The target is a CHY-type domain-containing protein from Micrococcales.

Target sequence: MGRSEEIHLLGPVLDSQGRCIHYHGEADVVAIQFYCCMEWYPCIRCHEERADHMVQVWPRPQRPERALWCGQCRTTLSIAEYLQAAQCPACQAPFNPGCASHHHLYFEL

Starting nanobody, numbered sequentially along the chain: QVQLVESGGGLVQAGGSLRLSCAASGSISSYIKVGWYRQAPGKQRELVAAILRNGRLFYADSVKGRFTLSRDNAKNTVYLQMNSLKPEDTAVYYCNVRSEESYWGQGTQVTVSS

Folding the sequences together gives this model.
């Protein structure tokens, strides 16, 4: 289960729930901790614009790691939970349905 | 401003051990993570191990179970204990402190012979 925790979100955010200049719809409340640097960004494009390195995806054995953050309830969730969910398991905030087609950009599937 | 000095690299046989040290001078008012990266020739730099601000430890999958990251706050020093070394661990190892900016050491070479 996720628990509330403070993260330091990098990249140009628009609000406290993790919406950024690239994705700022109502359901765009998920931030990702990137495997390559262990830094939190709202989206892949924020990472591409700010990082001095290329993205590296989370390996399959590390799916228990809590690398997702829901900005609505401010809890983290594991990669395994996120890949199985259409909404936050803690607060039921819906995830952007388009995110499923982008999982391969963050995680080895 | 933070200055980072790595030490402890060298040549070692496969199966051997090394301990890297990173001494920080100056003050860090706020940081996101402290850890070690490595870069082998012709490859991109990869994060090896880190201590996050909340105390969470991270290890790359390739080193998990073999490398141990620790910190001595009194000495302002971070250590990377590397056991069961393999030739593929050969790289320049860099200490990193991430805050709003990144601070890097000069790097220390680790060479693991077969």
């Amino acid at each position: 289960m996720g628990r509330s925790e403070e993260i330091h979100l990098l990249g140009p955010v628009l609000d406290s729930q993790g919406r950024c200049i690239h994705y700022h719809g109502e359901a765009d409340v998920v931030a990702i901790q990137f495997y390559c640097c262990m830094e939190w960004y709202p989206c892949i494009r924020c990472h591409e614009e700010r990082a001095d390195h290329m993205v590296q995806v989370w390996p399959r054995p590390q799916r228990p790691e809590r690398a997702l953050w829901c900005g609505q309830c401010r809890t983290t969730l594991s990669i395994a939970e996120y890949l199985q969910a259409a909404q936050c398991p803690a607060c039921q905030a819906p995830f952007n349905p388009g995110c499923a087609s982008h999982h391969h950009l963050y995680f080895e599937l | 401003q933070v200055q980072l000095v790595e030490s402890g690299g060298g040549l070692v046989q496969a199966g051997g051990s090394l301990r890297l040290s990173c001494a920080a001078s100056g003050s860090i008012s706020s940081y996101i993570k402290v850890g070690w990266y490595r870069q082998a020739p012709g490859k991109q730099r990869e994060l090896v191990a880190a201590i996050l601000r909340n105390g969470r430890l991270f290890y790359a999958d390739s080193v998990k179970g073999r490398f141990t990251l620790s910190r001595d706050n009194a000495k302002n020093t971070v250590y990377l204990q590397m056991n069961s070394l393999k030739p593929e661990d050969t790289a320049v190892y860099y200490c990193n402190v991430r805050s709003e900016e990144s601070y890097w050491g000069q790097g220390t070479q680790v060479t693991v012979s077969s």

Every structure and binding outcome here is computed rather than measured.

## Design 1

The binder's Phe58, in CDR2, rests against target Tyr35, Met38 and Trp58, while its Arg98, in CDR3, forms a salt bridge with target Glu39. Do glutamine in place of Phe58 and lysine in place of Arg98 loosen the binder's hold?

Prediction: Yes, sharply, and no reliable binding pose emerges. Glutamine gives up the aromatic ring, and lysine keeps the charge but has fewer ways to hydrogen-bond. Either could be responsible. The starting nanobody remains the working design.

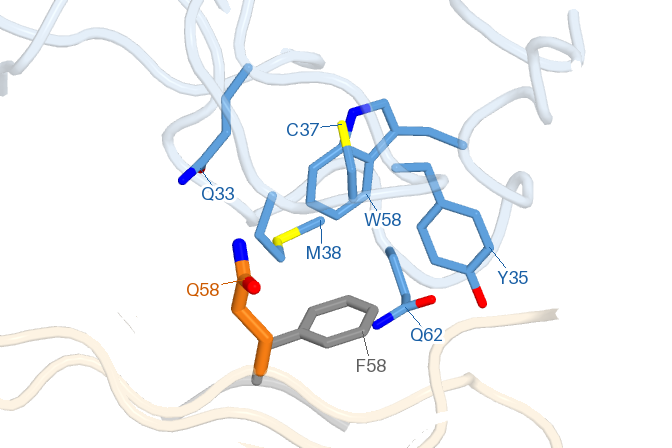
Glutamine in place of Phe58, laid onto the earlier pose near target Tyr35, Met38 and Trp58, with the old side chain gray, the new one orange and target residues blue. The close-ups each come from a single predicted structure, whose polar contacts are dashed; the text follows the consensus of the predictions, so the two can differ.

## Design 2

The binder's Asn54, in CDR2, hydrogen-bonds to target Glu5. Does serine in place of Asn54 enhance binding?

Prediction: No, binding is about the same. The shorter serine only grazes Glu5, while the binder's Asp61 gains a hydrogen bond to target Gln62 and its Arg98 settles against target Leu10. The Glu5 bond seems dispensable, or these gains offset its loss. The swap is not kept.

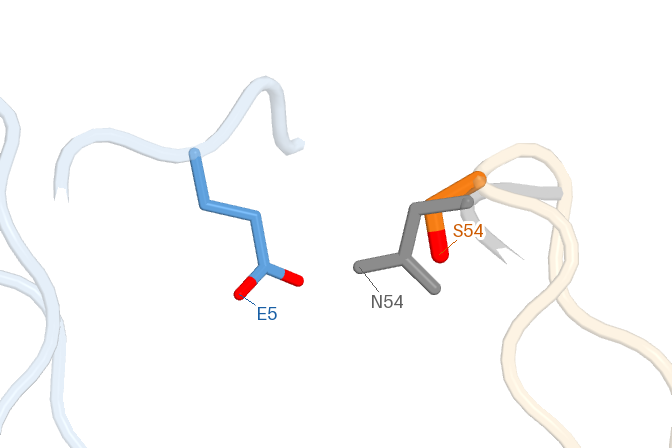
Serine in place of Asn54, with target Glu5.

## Design 3

The binder's Arg56, in CDR2, hydrogen-bonds to target Gln33 and the backbone of target Arg66. Would passing over serine in place of Arg56 mean missing a better binder?

Prediction: Yes, it binds better, and becomes the working design. Ser56 has no lasting contact with the target. The binder's Asn54 switches from target Glu5 to the backbone of Glu6, and its Phe58 leaves target Tyr35. Its Asp61 gains a hydrogen bond to target Gln62, and its Arg98 meets target Leu10. Those last gains also appear in Design 2 without benefit, so the contacts leave the improvement unexplained.

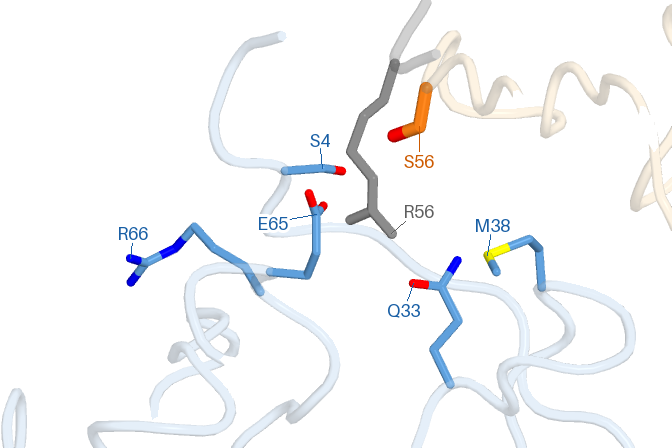
Serine in place of Arg56, with target Gln33, Glu65 and Arg66.

## Design 4

The binder's Lys33, in CDR1, forms a salt bridge with target Glu39 and hydrogen-bonds to the backbone of target Cys37. Its Leu57, in CDR2, has no regular partner. Is binding gained or reduced with valine in place of Lys33 and glycine in place of Leu57?

Prediction: Greatly reduced, with no credible pose, so neither swap stays. Valine cannot supply lysine's charge or side-chain hydrogen bond, a likely cost, though glycine may also loosen CDR2.

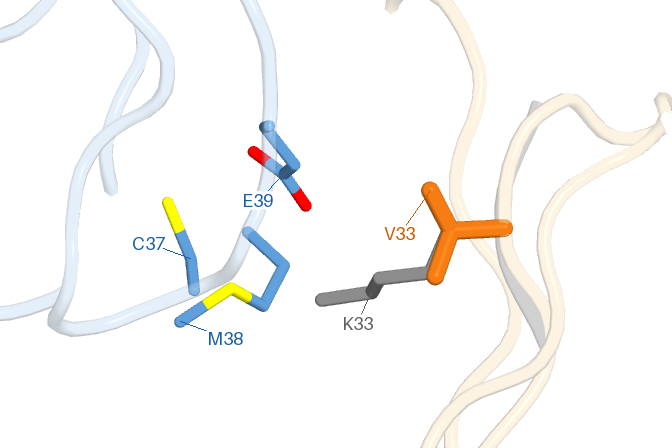
Valine in place of Lys33, laid onto the earlier pose beside target Cys37, Met38 and Glu39.

## Design 5

In the working design, Asn54 hydrogen-bonds to the backbone of target Glu6, and Phe58 lies against target Met38. Does binding survive alanine in place of Asn54 and leucine in place of Phe58 intact?

Prediction: No, it weakens severely, and the complex cannot be placed with confidence. Alanine lacks a polar side chain, and leucine lacks a flat ring to lay against methionine. Either loss may matter, and both swaps are discarded.

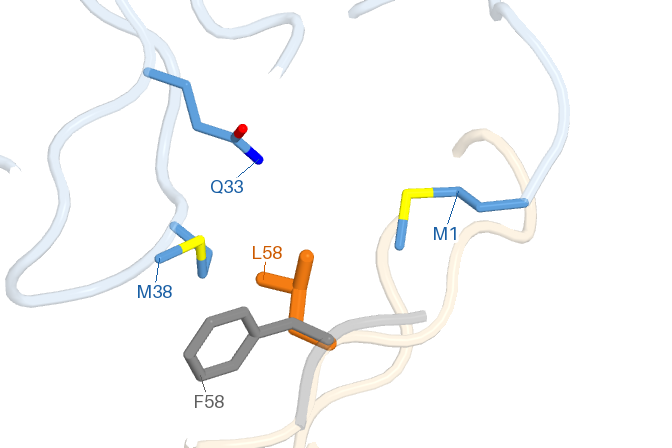
Leucine in place of Phe58, laid onto the earlier pose near target Gln33 and Met38.

## Design 6

The binder's Leu52, in CDR2, brushes target Gln33, Met38 and Trp40, and its Ser99, in CDR3, brushes target Leu10. Do tyrosine in place of Leu52 and leucine in place of Ser99 reduce the binder's hold?

Prediction: Yes, drastically, leaving no dependable pose. Both side chains grow, so crowding at either site is plausible. A light contact need not mean there is room to fill. The working design stands.

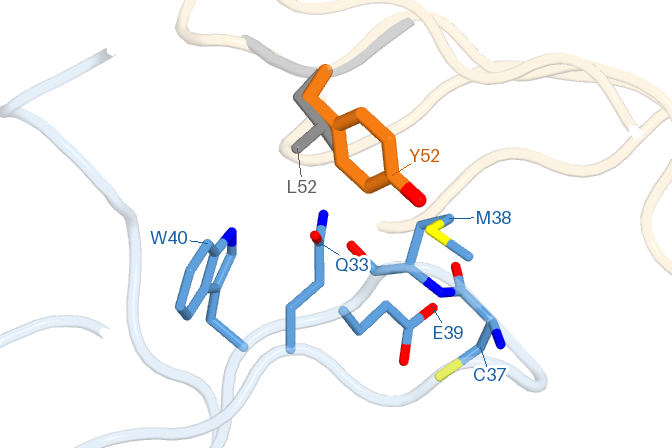
Tyrosine in place of Leu52, laid onto the earlier pose near target Gln33, Met38 and Trp40.

## Design 7

In the working design, Arg98 lies against target Leu10, forms a salt bridge with target Glu39, and hydrogen-bonds to target Tyr41 and the backbone of target Arg50. Does serine in place of Arg98 enhance binding?

Prediction: No, it reduces binding greatly, and no convincing pose remains. This lone swap shows how much the model depends on Arg98. Serine is probably too short for that network, and it has no charge to offer Glu39. Arginine stays.

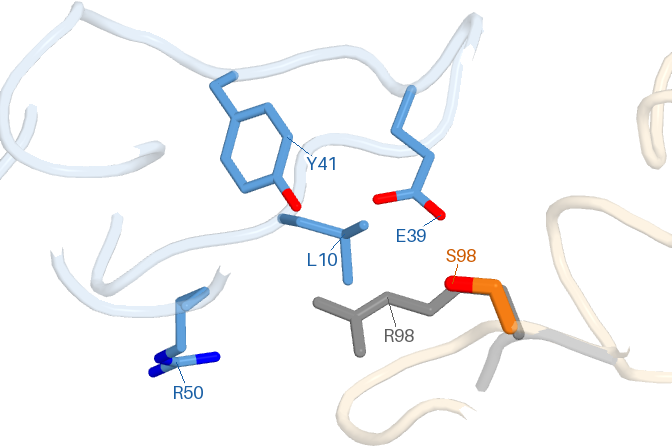
Serine in place of Arg98, laid onto the earlier pose with target Leu10, Glu39, Tyr41 and Arg50.

## Design 8

The binder's Ser56 makes no persistent contact, while its Phe58 touches target Met38. Would skipping asparagine in place of Ser56 and serine in place of Phe58 mean missing a better binder?

Prediction: No, binding declines steeply and the pose becomes uncertain, so the pair is dropped. Removing the ring beside Met38 is the likelier cause, although asparagine's effect is not tested separately.

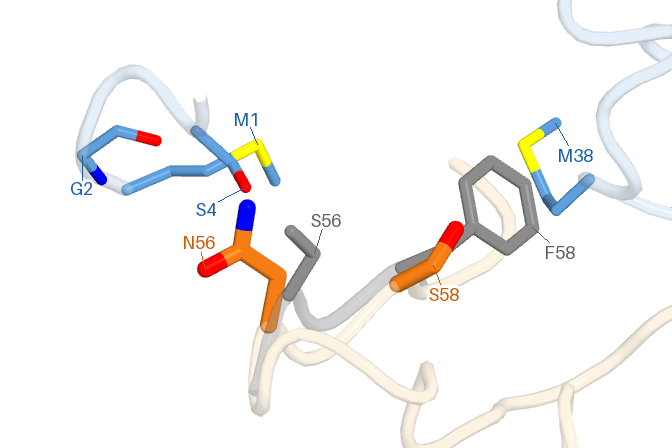
Serine in place of Phe58 and asparagine in place of Ser56, laid onto the earlier pose near target Ser4 and Met38.

## Design 9

The binder's Arg98 combines polar bonds to target Glu39, Tyr41 and Arg50 with packing against target Leu10. Is binding gained or reduced with isoleucine in place of Arg98?

Prediction: Reduced by a wide margin, with no trustworthy pose. Isoleucine could suit a leucine neighbor but cannot make the polar bonds. Together with the serine result, this suggests that arginine's reach and charged tip are what count. It is retained.

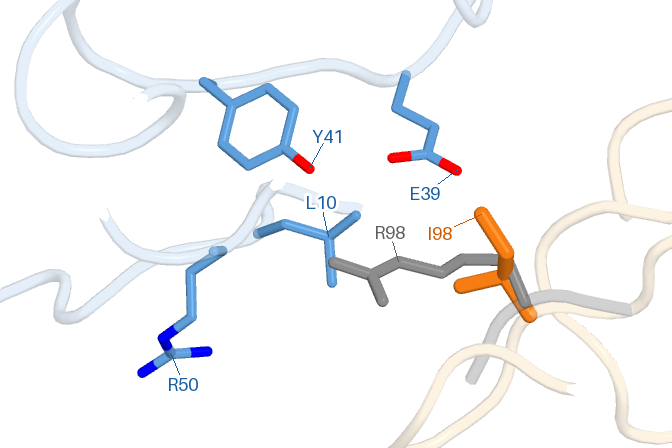
Isoleucine in place of Arg98, laid onto the earlier pose with target Leu10, Glu39, Tyr41 and Arg50.

## Design 10

The binder's Asn54 still hydrogen-bonds to the backbone of target Glu6. Does binding come through intact with glycine in place of Asn54?

Prediction: No, it is much weaker, and asparagine stays. Gly54 keeps no regular contact and the pose shifts. The binder's Lys33 and Arg98 lose their hydrogen bonds to the backbones of target Cys37 and Arg50, respectively. Since serine is tolerated in the starting nanobody, the trouble may be glycine's flexibility or the loss of any polar side chain here.

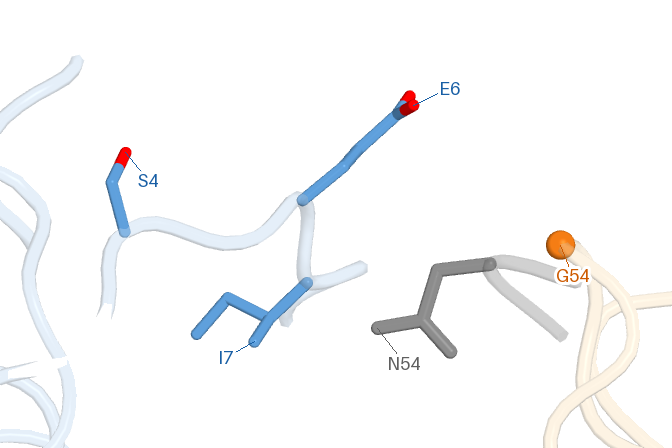
Glycine in place of Asn54, with target Ser4, Glu6 and Ile7.

## Design 11

The binder's Leu52 lightly touches target Gln33, Met38 and Trp40, and its Phe58 also meets Met38. Do valine in place of Leu52 and leucine in place of Phe58 loosen the hold?

Prediction: Yes, considerably, and no pose is well supported. Both replacements are hydrophobic but smaller, so they may leave Met38 poorly covered. Neither is adopted.

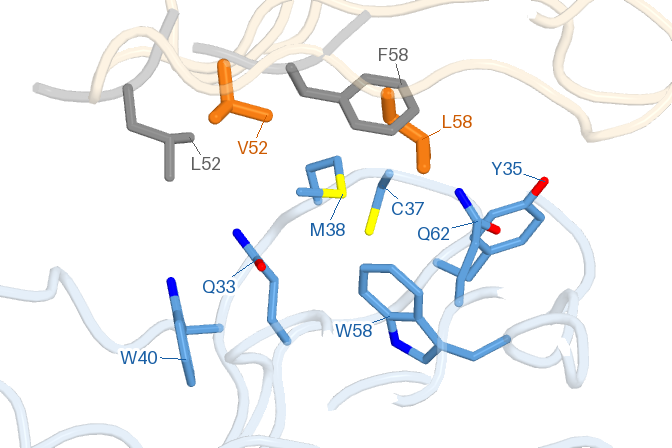
Leucine in place of Phe58 and valine in place of Leu52, with target Tyr35, Met38, Trp40 and Trp58.

## Design 12

The binder's Phe58 sits against target Met38, and its Ser99 just reaches target Leu10. Do tryptophan in place of Phe58 and isoleucine in place of Ser99 enhance binding?

Prediction: No, binding falls heavily, without a reliable pose. Tryptophan may be too large despite being aromatic. Alternatively, position 99 may not accept hydrophobic bulk, which would also fit Design 6. The working design is unchanged.

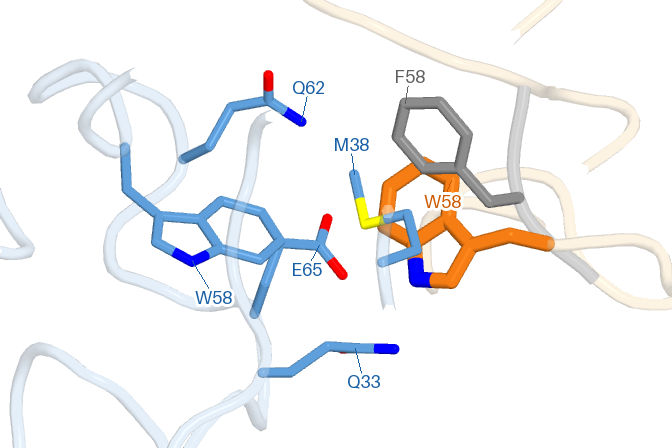
Tryptophan in place of Phe58, with target Met38, Trp58 and Gln62.

## Design 13

The binder's Ile32, in CDR1, rests on target His8 and Leu10, and its Phe58 on target Met38. Would leaving out arginine in place of Ile32 and histidine in place of Phe58 mean missing a better binder?

Prediction: Yes, the pair binds better and enters the working design. Arg32 packs against and hydrogen-bonds to target His8, and forms a salt bridge with target Glu39. His58 contacts target Tyr35, Met38 and Trp58.

The pose shifts, bringing framework Gln44 against target Met54, with a hydrogen bond to its backbone, and framework Leu47 against target Cys36. The binder's Asn54 and Asp61 lose their hydrogen bonds to target Glu6 and Gln62, and its Lys33 no longer packs on Glu39. Extra positive charge near Glu39 and a compact ring at 58 may both help, but neither is isolated.

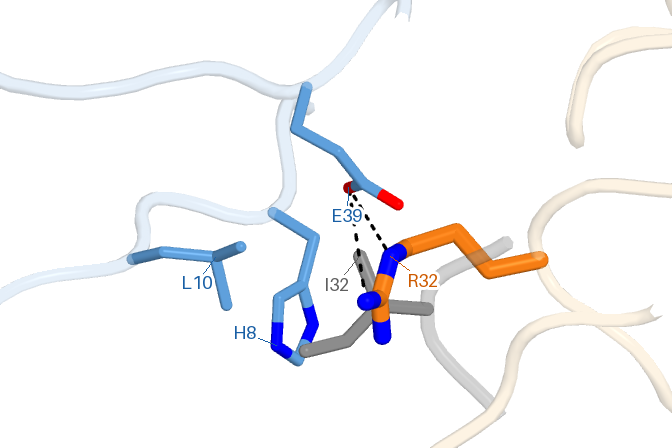
Arginine in place of Ile32, with target His8, Leu10 and Glu39.

## Design 14

Neither Arg53 nor Ser56, both in the binder's CDR2, stays in contact with the target. Is binding gained or reduced with asparagine in place of Arg53 and arginine in place of Ser56?

Prediction: Gained, and both swaps are carried forward. Asn53 grazes target Glu6, and the restored Arg56 hydrogen-bonds to target Gln33. The binder's Asn54 regains its bond to target Glu5, while its Arg32 loses the hydrogen bond to target His8. Because removing Arg56 helps in Design 3, its value may depend on the shifted pose, or the gain may come from the swap at 53.

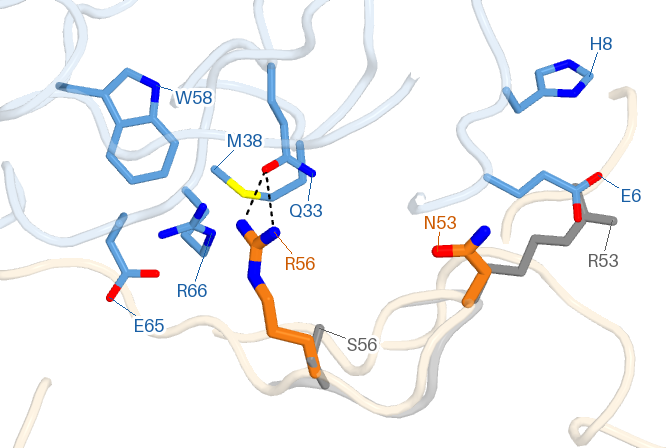
Arginine in place of Ser56 and asparagine in place of Arg53, with target Glu6, Gln33 and Arg66.

## Design 15

The binder's Leu52 now packs against target Met38, and its Tyr59, in CDR2, uses its backbone to hydrogen-bond to target Gln62. Does binding survive serine in place of Leu52 and threonine in place of Tyr59 intact?

Prediction: No, it weakens, and the swaps are set aside. Thr59 keeps the backbone bond, but Ser52 loses touch with the target, and the binder's Asn54 releases target Glu5. Its Lys33 gains packing on target Glu39 and its Arg56 a bond to the backbone of target Arg66, apparently without compensating. Lost hydrophobic cover on Met38 is the likeliest explanation.

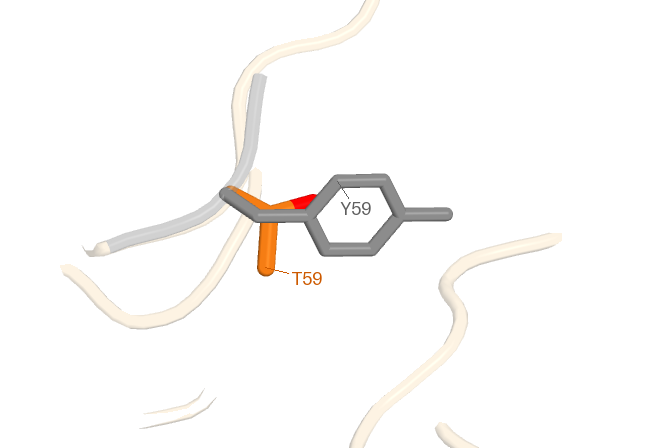
Threonine in place of Tyr59, with no target residue near enough to draw.

## Design 16

The binder's Leu52 touches target Met38, and its Arg56 hydrogen-bonds to target Gln33. Do histidine in place of Leu52 and alanine in place of Arg56 reduce the hold?

Prediction: Yes, greatly, with no credible pose, so neither is kept. A rigid, polar histidine may fit poorly where leucine sits, and alanine cannot bond to Gln33. Their effects cannot be separated.

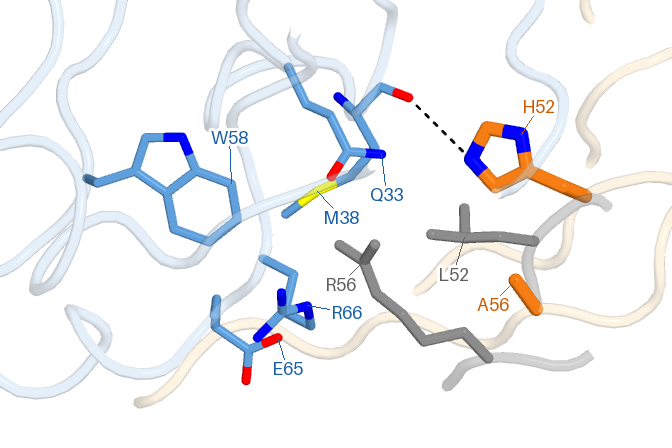
Histidine in place of Leu52 and alanine in place of Arg56, with target Gln33, Met38 and Arg66.

## The final design

Design 14 is the best overall, with a confidently modelled interface and far better predicted binding than the start. It carries arginine in place of Ile32, asparagine in place of Arg53 and histidine in place of Phe58.

Final sequence: QVQLVESGGGLVQAGGSLRLSCAASGSISSYRKVGWYRQAPGKQRELVAAILNNGRLHYADSVKGRFTLSRDNAKNTVYLQMNSLKPEDTAVYYCNVRSEESYWGQGTQVTVSS

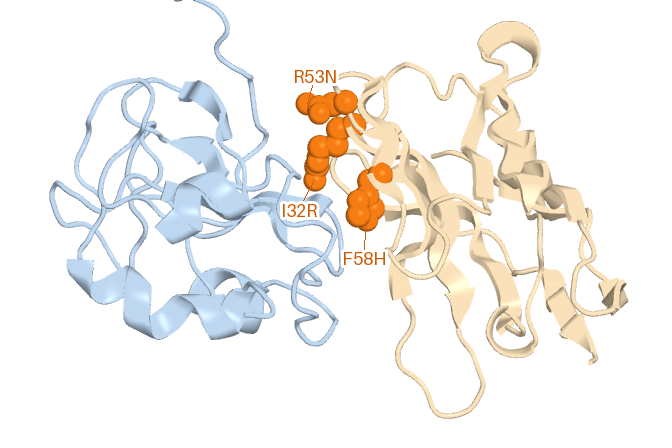
The final complex, with the target pale blue, the binder pale orange and the side chains that differ from the start as orange spheres.

## What this target wants

The predictions favor long, positively charged side chains around target Glu39, supplied by the binder's Arg32, Lys33 and Arg98. The evidence is clearest for Arg98, which is replaced on its own.

Around target Met38, they favor leucine at binder position 52 and a compact aromatic ring, histidine or phenylalanine, at 58, which can also reach target Tyr35 and Trp58. Position 54 appears to need a small polar side chain, while the preference at 56 seems to depend on context.

The framework completes the modelled interface: Gln44 meets target Met54, Arg45 meets target Gln56, Leu47 covers target Cys36 to Met38, Asp61 lies against target Pro59, Pro61 and Gln62, and Lys64 pairs with target Glu65.

The predictions argue against serine or isoleucine at 98 and glycine at 54. Less certainly, since these swaps come only in pairs, they also disfavor removing the charge at 33, replacing Leu52, shrinking 58 to a nonaromatic side chain or enlarging it to tryptophan, and adding hydrophobic bulk at 99.